# A minibinder interface with a DUF1344 protein

The starting design is a 92-residue minibinder that sets a strand and a helix against a DUF1344 domain-containing protein from Pseudaminobacter manganicus. Every structure and binding effect here comes from computation, not experiment.

Target sequence: MVMSIPVSADTAEGTIRQIDLEALTMTLSDGRTYKLPGEINLDGLSVGMAVIVAYEEAGGENRITDMVFLDD

Starting binder: HLKKAGVTLEELRIFLYKRKGSPVFRLNLEFEVKGRPVEVTFWPEDFNPLRARISRIARAIKRRFGVSSLVPGFSVDRIVKNALEMRREILQ

The predicted pose of the binder on its target:
Amino acid sequence: MVMSIPVSADTAEGTIRQIDLEALTMTLSDGRTYKLPGEINLDGLSVGMAVIVAYEEAGGENRITDMVFLDD
Amino acid sequence: HLKKAGVTLEELRIFLYKRKGSPVFRLNLEFEVKGRPVEVTFWPEDFNPLRARISRIARAIKRRFGVSSLVPGFSVDRIVKNALEMRREILQ
């Protein structure tokens, strides 16, 4: 069989429901929690924003690698 | 302590930022899709996977807006080339 294990890098779309500054995480409307990058500009994040996140799943954690800010 | 570089391609603005002491850069792409502003941010440390990351996010944007192409300046190869040049400028 020539199938490789799928790379656990994917995208998700939603609105921001919660931002936890201590844990450096955010929860999207899809019900999942994502780990924010340490260099993120928090001034640019608000609850209610529409975003697309690219993330990697590892060790039970969804780490954001890239983000799209939608003008909604 | 924040270093910045930028370039404009056809209808695409690209910015790269680096804070002193951090191993991670911030790469911003700004453009419009169907007349709506879109901002994409990447936080690369290792630029080797950047091509794949840009390609993946571009596909997600195209799917979200129902378009087959983005702005004329949006070429993964050109974006990576310019990002690497800007990184060189910042690290000088």

Binder strand 4 pairs with a target strand through backbone hydrogen bonds, from binder E39 to target F69 and from binder T41 to target M67. Binder W43 nestles among target P37, E39, I40, D66 and M67. Helix 1 covers target V68 with binder I57 and I61, while binder R53 and R64 form salt bridges to target D66 and E13, respectively. Below, residues belong to the binder unless marked as the target's.

## Strand 4 and its surroundings

F to R at position 42 vs. the parent (the best design so far, here the starting one): predicted binding is far weaker. F42 rests against target D66. Arginine could in principle pair with that acid, but the candidate has no reliable docked arrangement, so its contacts cannot be read.

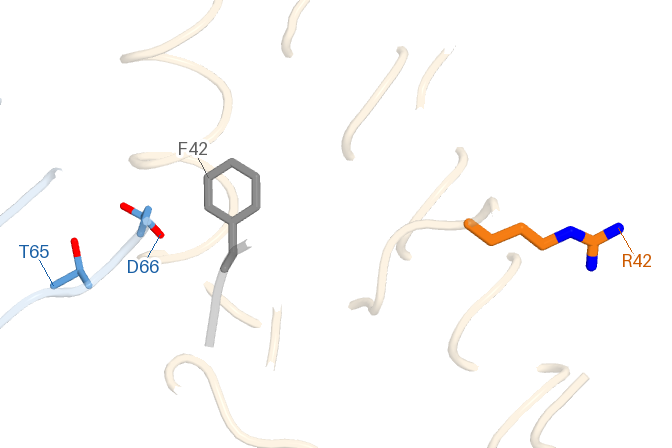
F to R at position 42, overlaid on the parent's pose near target T65 and D66, with the old side chain gray, the new one orange and target residues blue. These views use one predicted model apiece and draw its polar contacts as dashes; the text counts only contacts that most of the models share.

Basically, T to I at position 41 pushes predicted binding upward. The backbone bond to target M67 stays, and I41 takes over from binder E39 in packing against target F69. A nonpolar side chain is probably the better partner for that ring. This candidate becomes the parent.

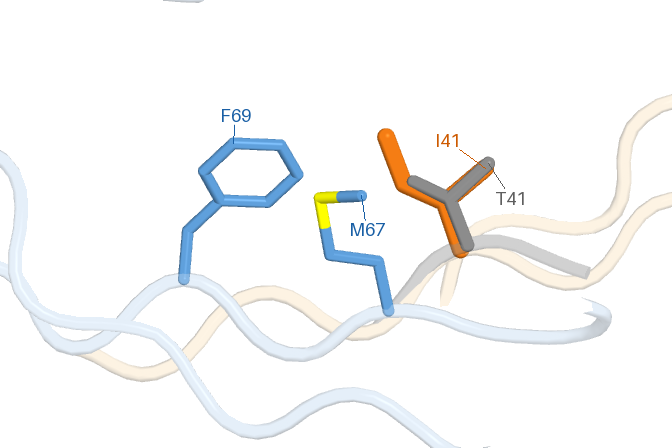
T to I at position 41, with target M67 and F69.

The likely effect of R to K at position 19 with I to A at position 61 is that modelled binding gets much weaker. Position 19 loses a marginal contact with target E39, and A61 gives up target V68 and only grazes target I52. Lost hydrophobic cover is a plausible cause, though neither replacement is isolated.

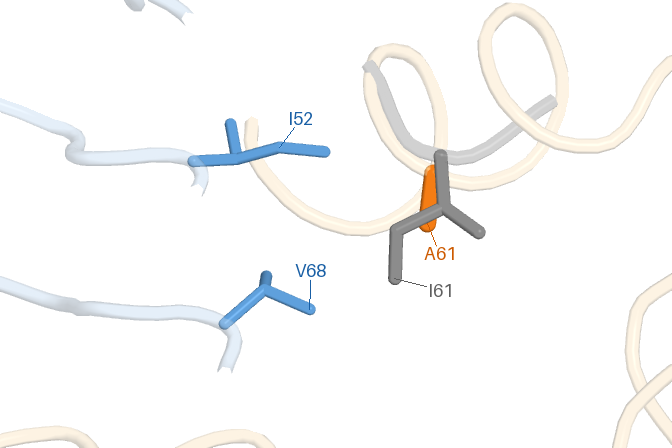
I to A at position 61, with target I52 and V68.

V to F at position 38 appears highly detrimental to predicted binding. Valine only brushes target V68 and F69, whereas the ring lies against target L70. Binder E39 regains its packing with target F69, and A60 loses target I52. These contacts do not explain so large a drop.

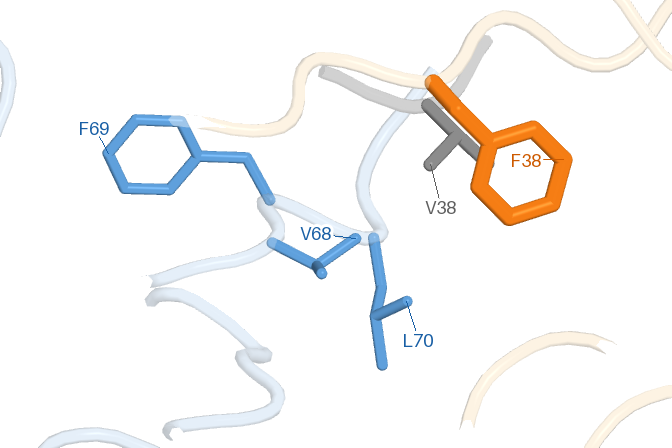
V to F at position 38, with target V68, F69 and L70.

Predicted affinity for the target after F to D at position 42: sharply reduced. No dependable pose emerges. Aspartate might repel target D66, but since the opposite charge also fares badly, loss of the aromatic ring is the likelier reason.

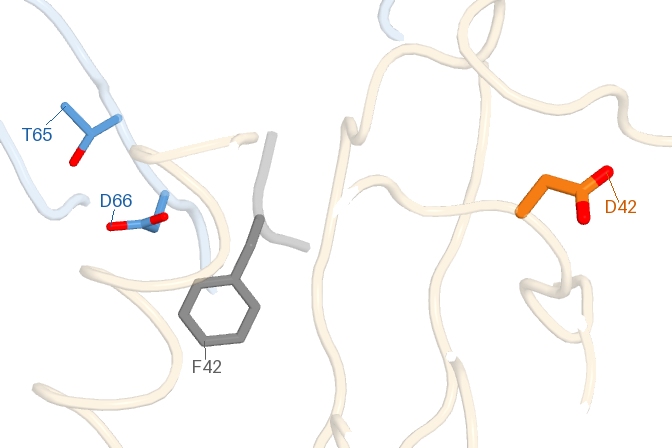
F to D at position 42, overlaid on the parent's pose near target T65 and D66.

V to I at position 40 vs. the parent: weaker in the model. Both side chains sit against target V68, but I57 loses target D66 and A60 loses target I52. The extra methyl group may nudge the helix out of place.

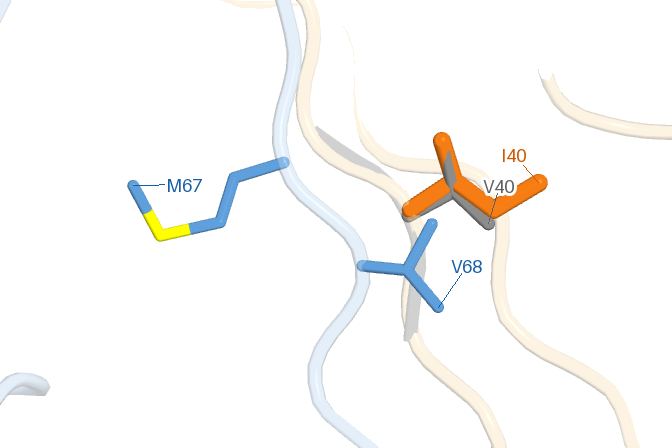
V to I at position 40, with target M67 and V68.

Basically, R to S at position 36 leaves predicted binding about where it is. In this parent R36 hardly reaches target D72, so serine, which has no lasting target contact, seems to give up little. The parent is kept.

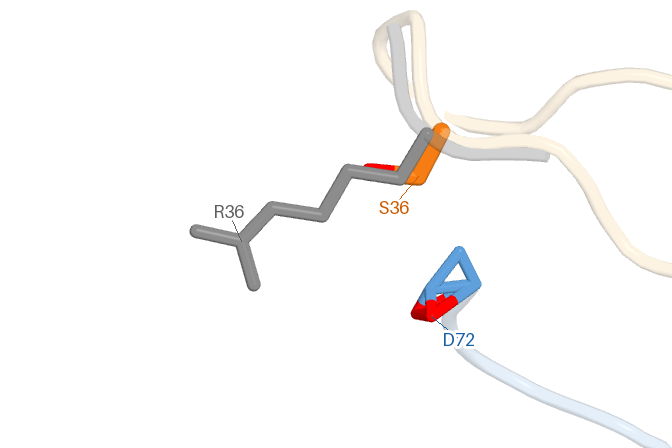
R to S at position 36, with target D72.

## Helix 1 and the strand beside it

The expected effect of I to W at position 57 is that binding gets far weaker. I57 fits among target A54, D66 and V68, while the tryptophan candidate cannot be placed with confidence. The indole is probably too large for that space.

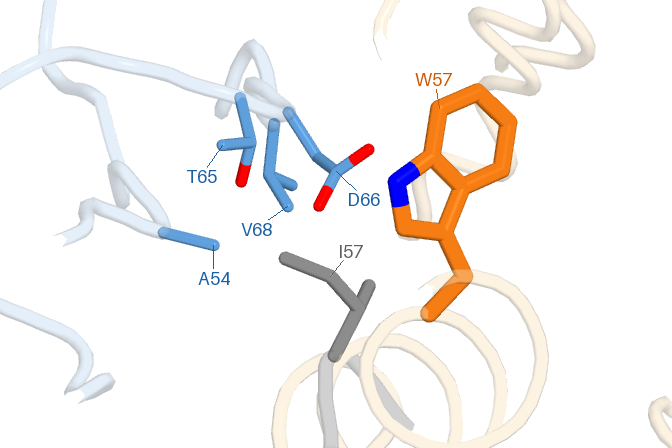
I to W at position 57, overlaid on the parent's pose near target A54, D66 and V68.

E to G at position 11 with V to A at position 40 appears beneficial to predicted binding, and both carry forward. Position 11, in a loop, has no stable target contact either way. A40 only skims target M67 and V68, while P37 and R64 lose packing with target D71 and E13, respectively. The contacts offer no clear explanation. Relief of crowding would fit the earlier isoleucine result at position 40, but neither replacement can take the credit.

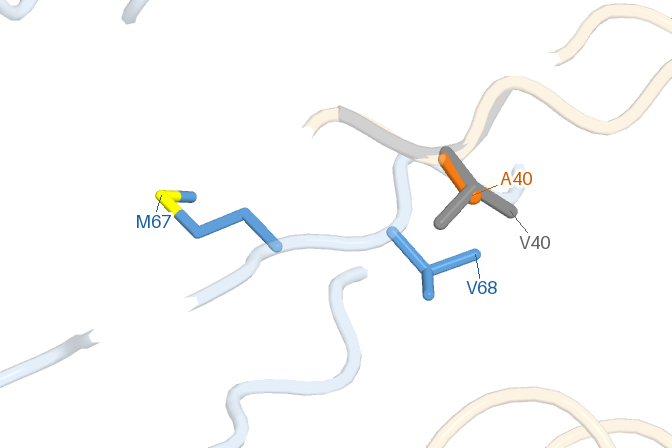
V to A at position 40, with target M67 and V68.

Computed affinity after P to I at position 44 with A to R at position 60: improved, making this the new parent. R60 keeps alanine's contacts with target T11 and I52 and adds a salt bridge to target E13. Position 44 stays off the target, but its neighbour W43 gains a backbone hydrogen bond to target T65. Removing proline may let the strand pairing extend, although the two contributions are not separated.

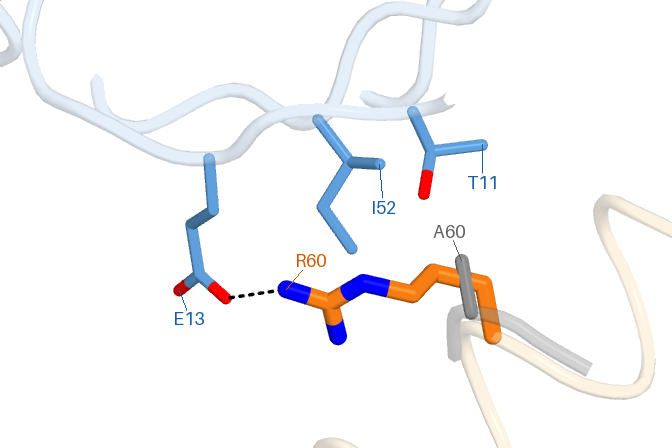
A to R at position 60, with target T11, E13 and I52.

## The charged rim

V to R at position 24 with R to L at position 56 vs. the parent: predicted to be about equivalent, and not adopted. R24 adds a salt bridge to target E39, while L56 stays against target T11 but forfeits the bridge to target D66. The gain and loss may cancel, or both may be minor.

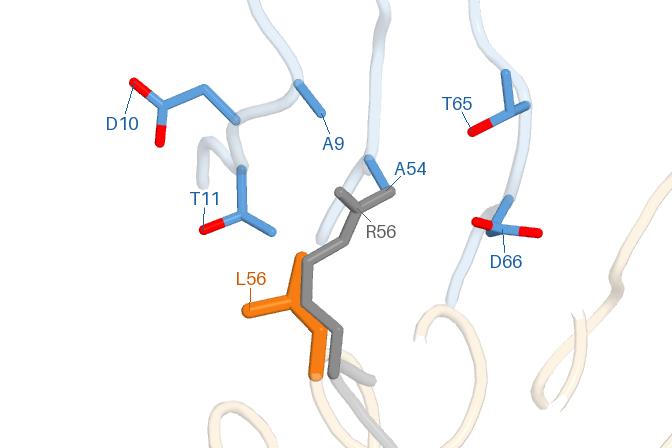
R to L at position 56, with target residues including T11 and D66.

Basically, R to H at position 36 with E to M at position 39 pushes modelled binding steeply downward. In the current parent, R36 forms salt bridges with target D71 and D72, and binder E39 pairs with the backbone of target F69. Neither new residue holds a contact, and the binder shifts. That end of the strand seems to come loose, through either replacement or both.

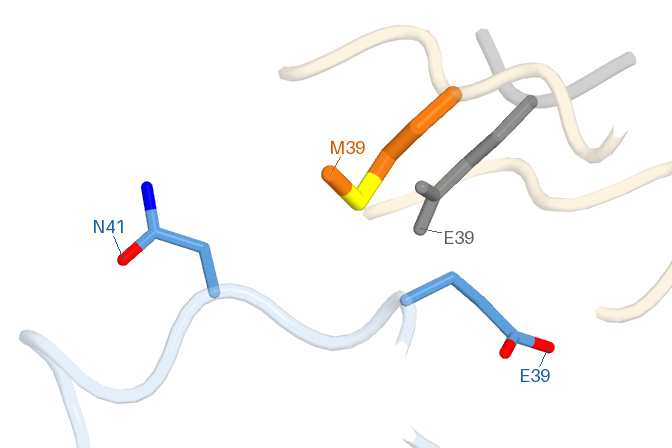
E to M at binder position 39, with the old binder overlaid on the new pose near target E39 and N41.

The likely effect of R to W at position 36 is weaker computed binding. The salt bridges and a hydrogen bond to the backbone of target D71 give way to glancing contacts with target L70 and D71, and W43 loses target E39. Since serine is tolerated in an earlier parent, the bulky ring may matter more than the missing charge.

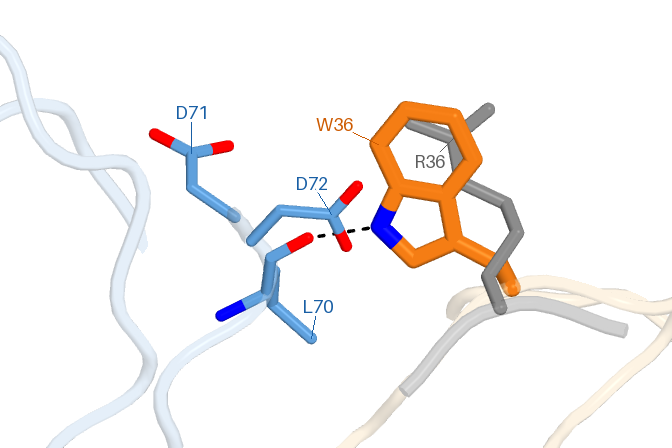
R to W at position 36, with target L70, D71 and D72.

R to I at position 60 appears severely detrimental to predicted binding. I60 still meets target T11 and I52 but cannot bridge to target E13. Farther away, V24 and W43 lose target E39 as contacts along that target loop rearrange. Earlier parents manage without the bridge, so isoleucine's branched shape may be seating the helix differently.

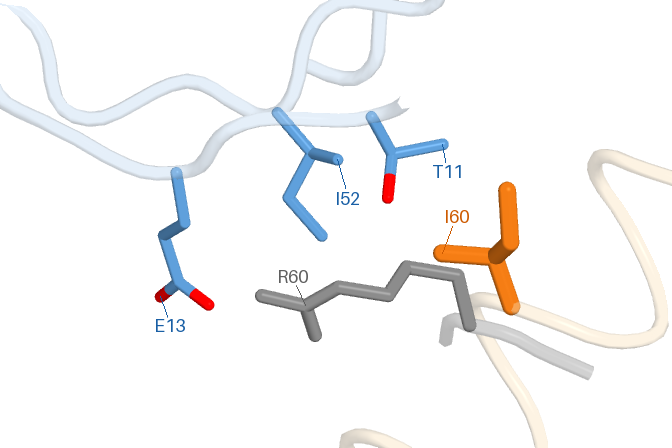
R to I at position 60, with target T11, E13 and I52.

Expected affinity after R to S at position 63: essentially unchanged, and the parent stays. R63 only grazes target T11 and serine has no regular partner, which suggests a peripheral position.

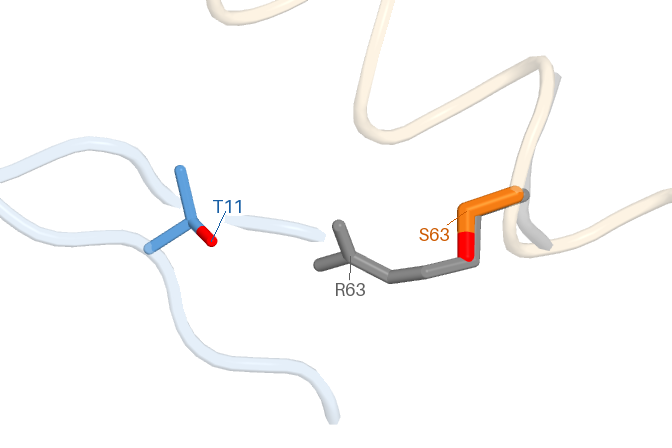
R to S at position 63, with target T11.

F to R at position 42 with R to K at position 56 vs. the parent: far weaker by prediction. Both original residues contact target D66, and the candidate has no trustworthy pose. Arginine at position 42 has this effect alone in the starting design, so little can be concluded about the lysine.

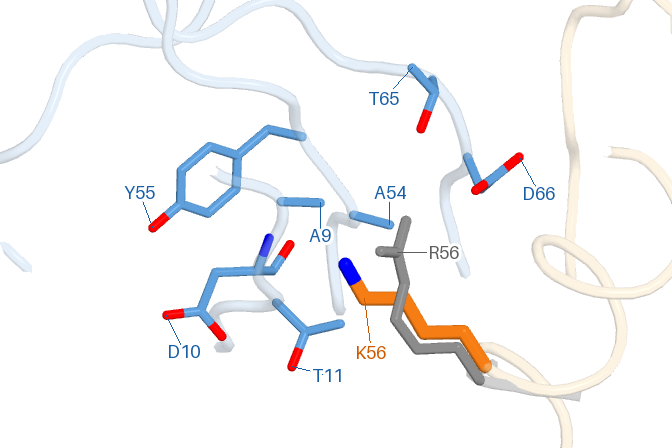
R to K at position 56, overlaid on the parent's pose near target residues including T11 and D66.

Basically, R to K at position 36 with R to A at position 60 moves predicted binding neither up nor down, and the parent is retained. K36 just reaches target D71, and A60 keeps target T11 and I52, but the salt bridges at both positions are gone. Renewed packing of I57 on target A54 and R64 on target L70 may compensate.

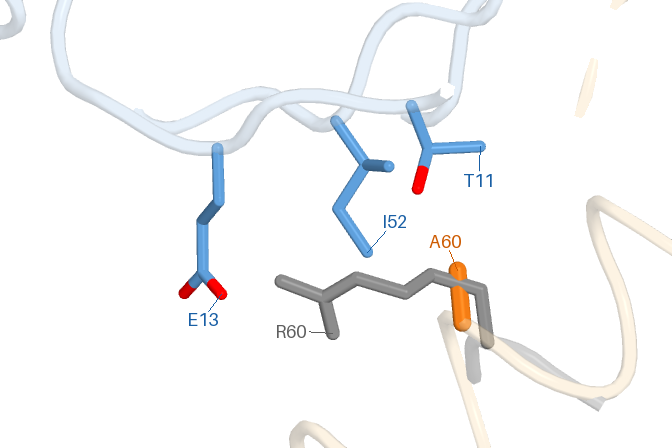
R to A at position 60, with target T11, E13 and I52.

The expected effect of V to W at position 24 with R to E at position 64 is that binding gets weaker. W24 lies against target E39, as valine does. E64 keeps target I52 but puts a negative charge beside target E13, which loses its bridges to both positions 60 and 64. Repulsion plausibly outweighs a new bridge from R19 to target E39, though the tryptophan may contribute.

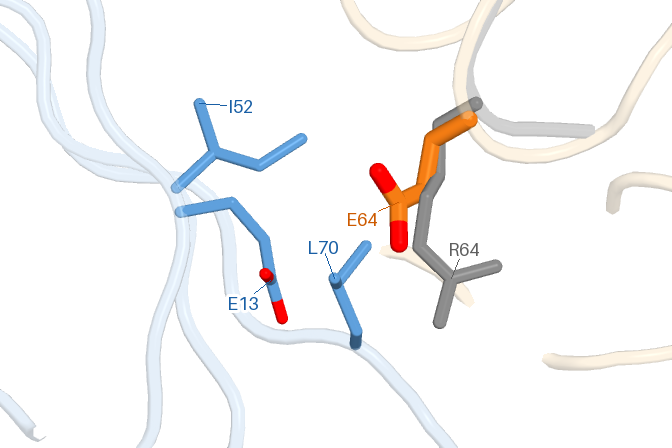
R to E at position 64, with target E13, I52 and L70.

V to I at position 24 with R to A at position 60 appears inconsequential for modelled binding, and neither is kept. I24 preserves the contact with target E39. A60 again gives up the bridge to target E13 while I57 and R64 gain packing, further suggesting that this bridge is dispensable.

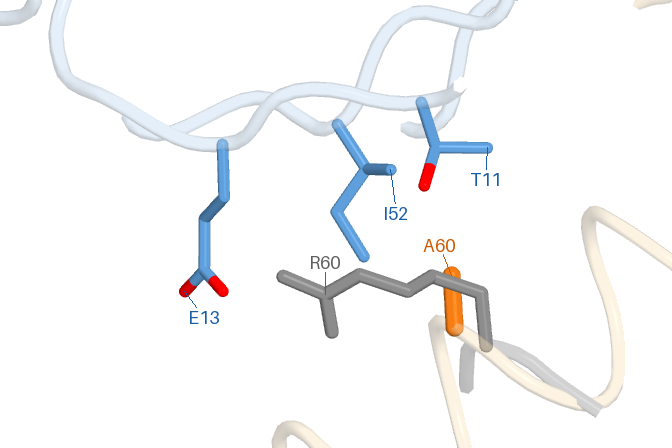
R to A at position 60, beside target T11, E13 and I52.

## The whole interface

The best design carries E to G at position 11, V to A at 40, T to I at 41, P to I at 44 and A to R at 60. It is predicted to bind far better than the starting design, with a confidently modelled interface.

Final binder: HLKKAGVTLEGLRIFLYKRKGSPVFRLNLEFEVKGRPVEAIFWIEDFNPLRARISRIARRIKRRFGVSSLVPGFSVDRIVKNALEMRREILQ

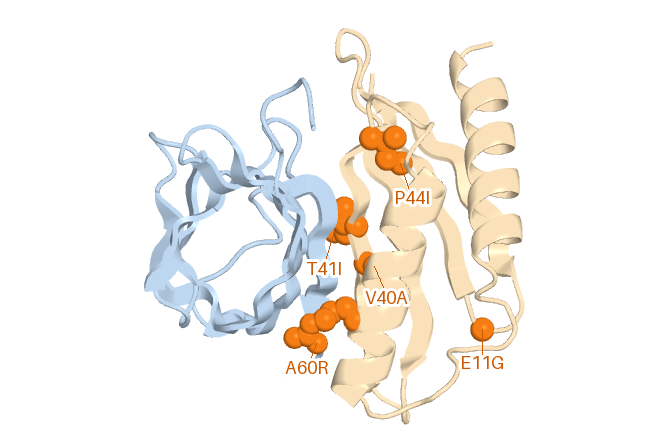
The final complex, with the target pale blue, the binder pale orange and side chains that differ from the start as orange spheres.

The predictions favor a binder strand that pairs through positions 39, 41 and 43 with the backbone of target F69, M67 and T65. It carries a nonpolar I41 against target F69 and aromatic rings at 42 and 43, although W43 is never varied. Alanine at 40 and isoleucine at 44 suit this arrangement, each tested only alongside another replacement.

On the helix, the models favor medium-sized aliphatic residues at 57 and 61 over target V68, flanked by arginines at 53 and 64 facing target D66 and E13. The case for R53 rests on contacts alone. Position 60 accepts arginine or alanine, position 36 tolerates lysine or serine in the settings tried, and position 63 needs no charge.

The predictions argue against a charge at 42, added bulk at 38, 40 or 57, tryptophan at 36 and isoleucine at 60. Paired replacements also cast doubt on alanine at 61, an acid at 64, and histidine at 36 with methionine at 39.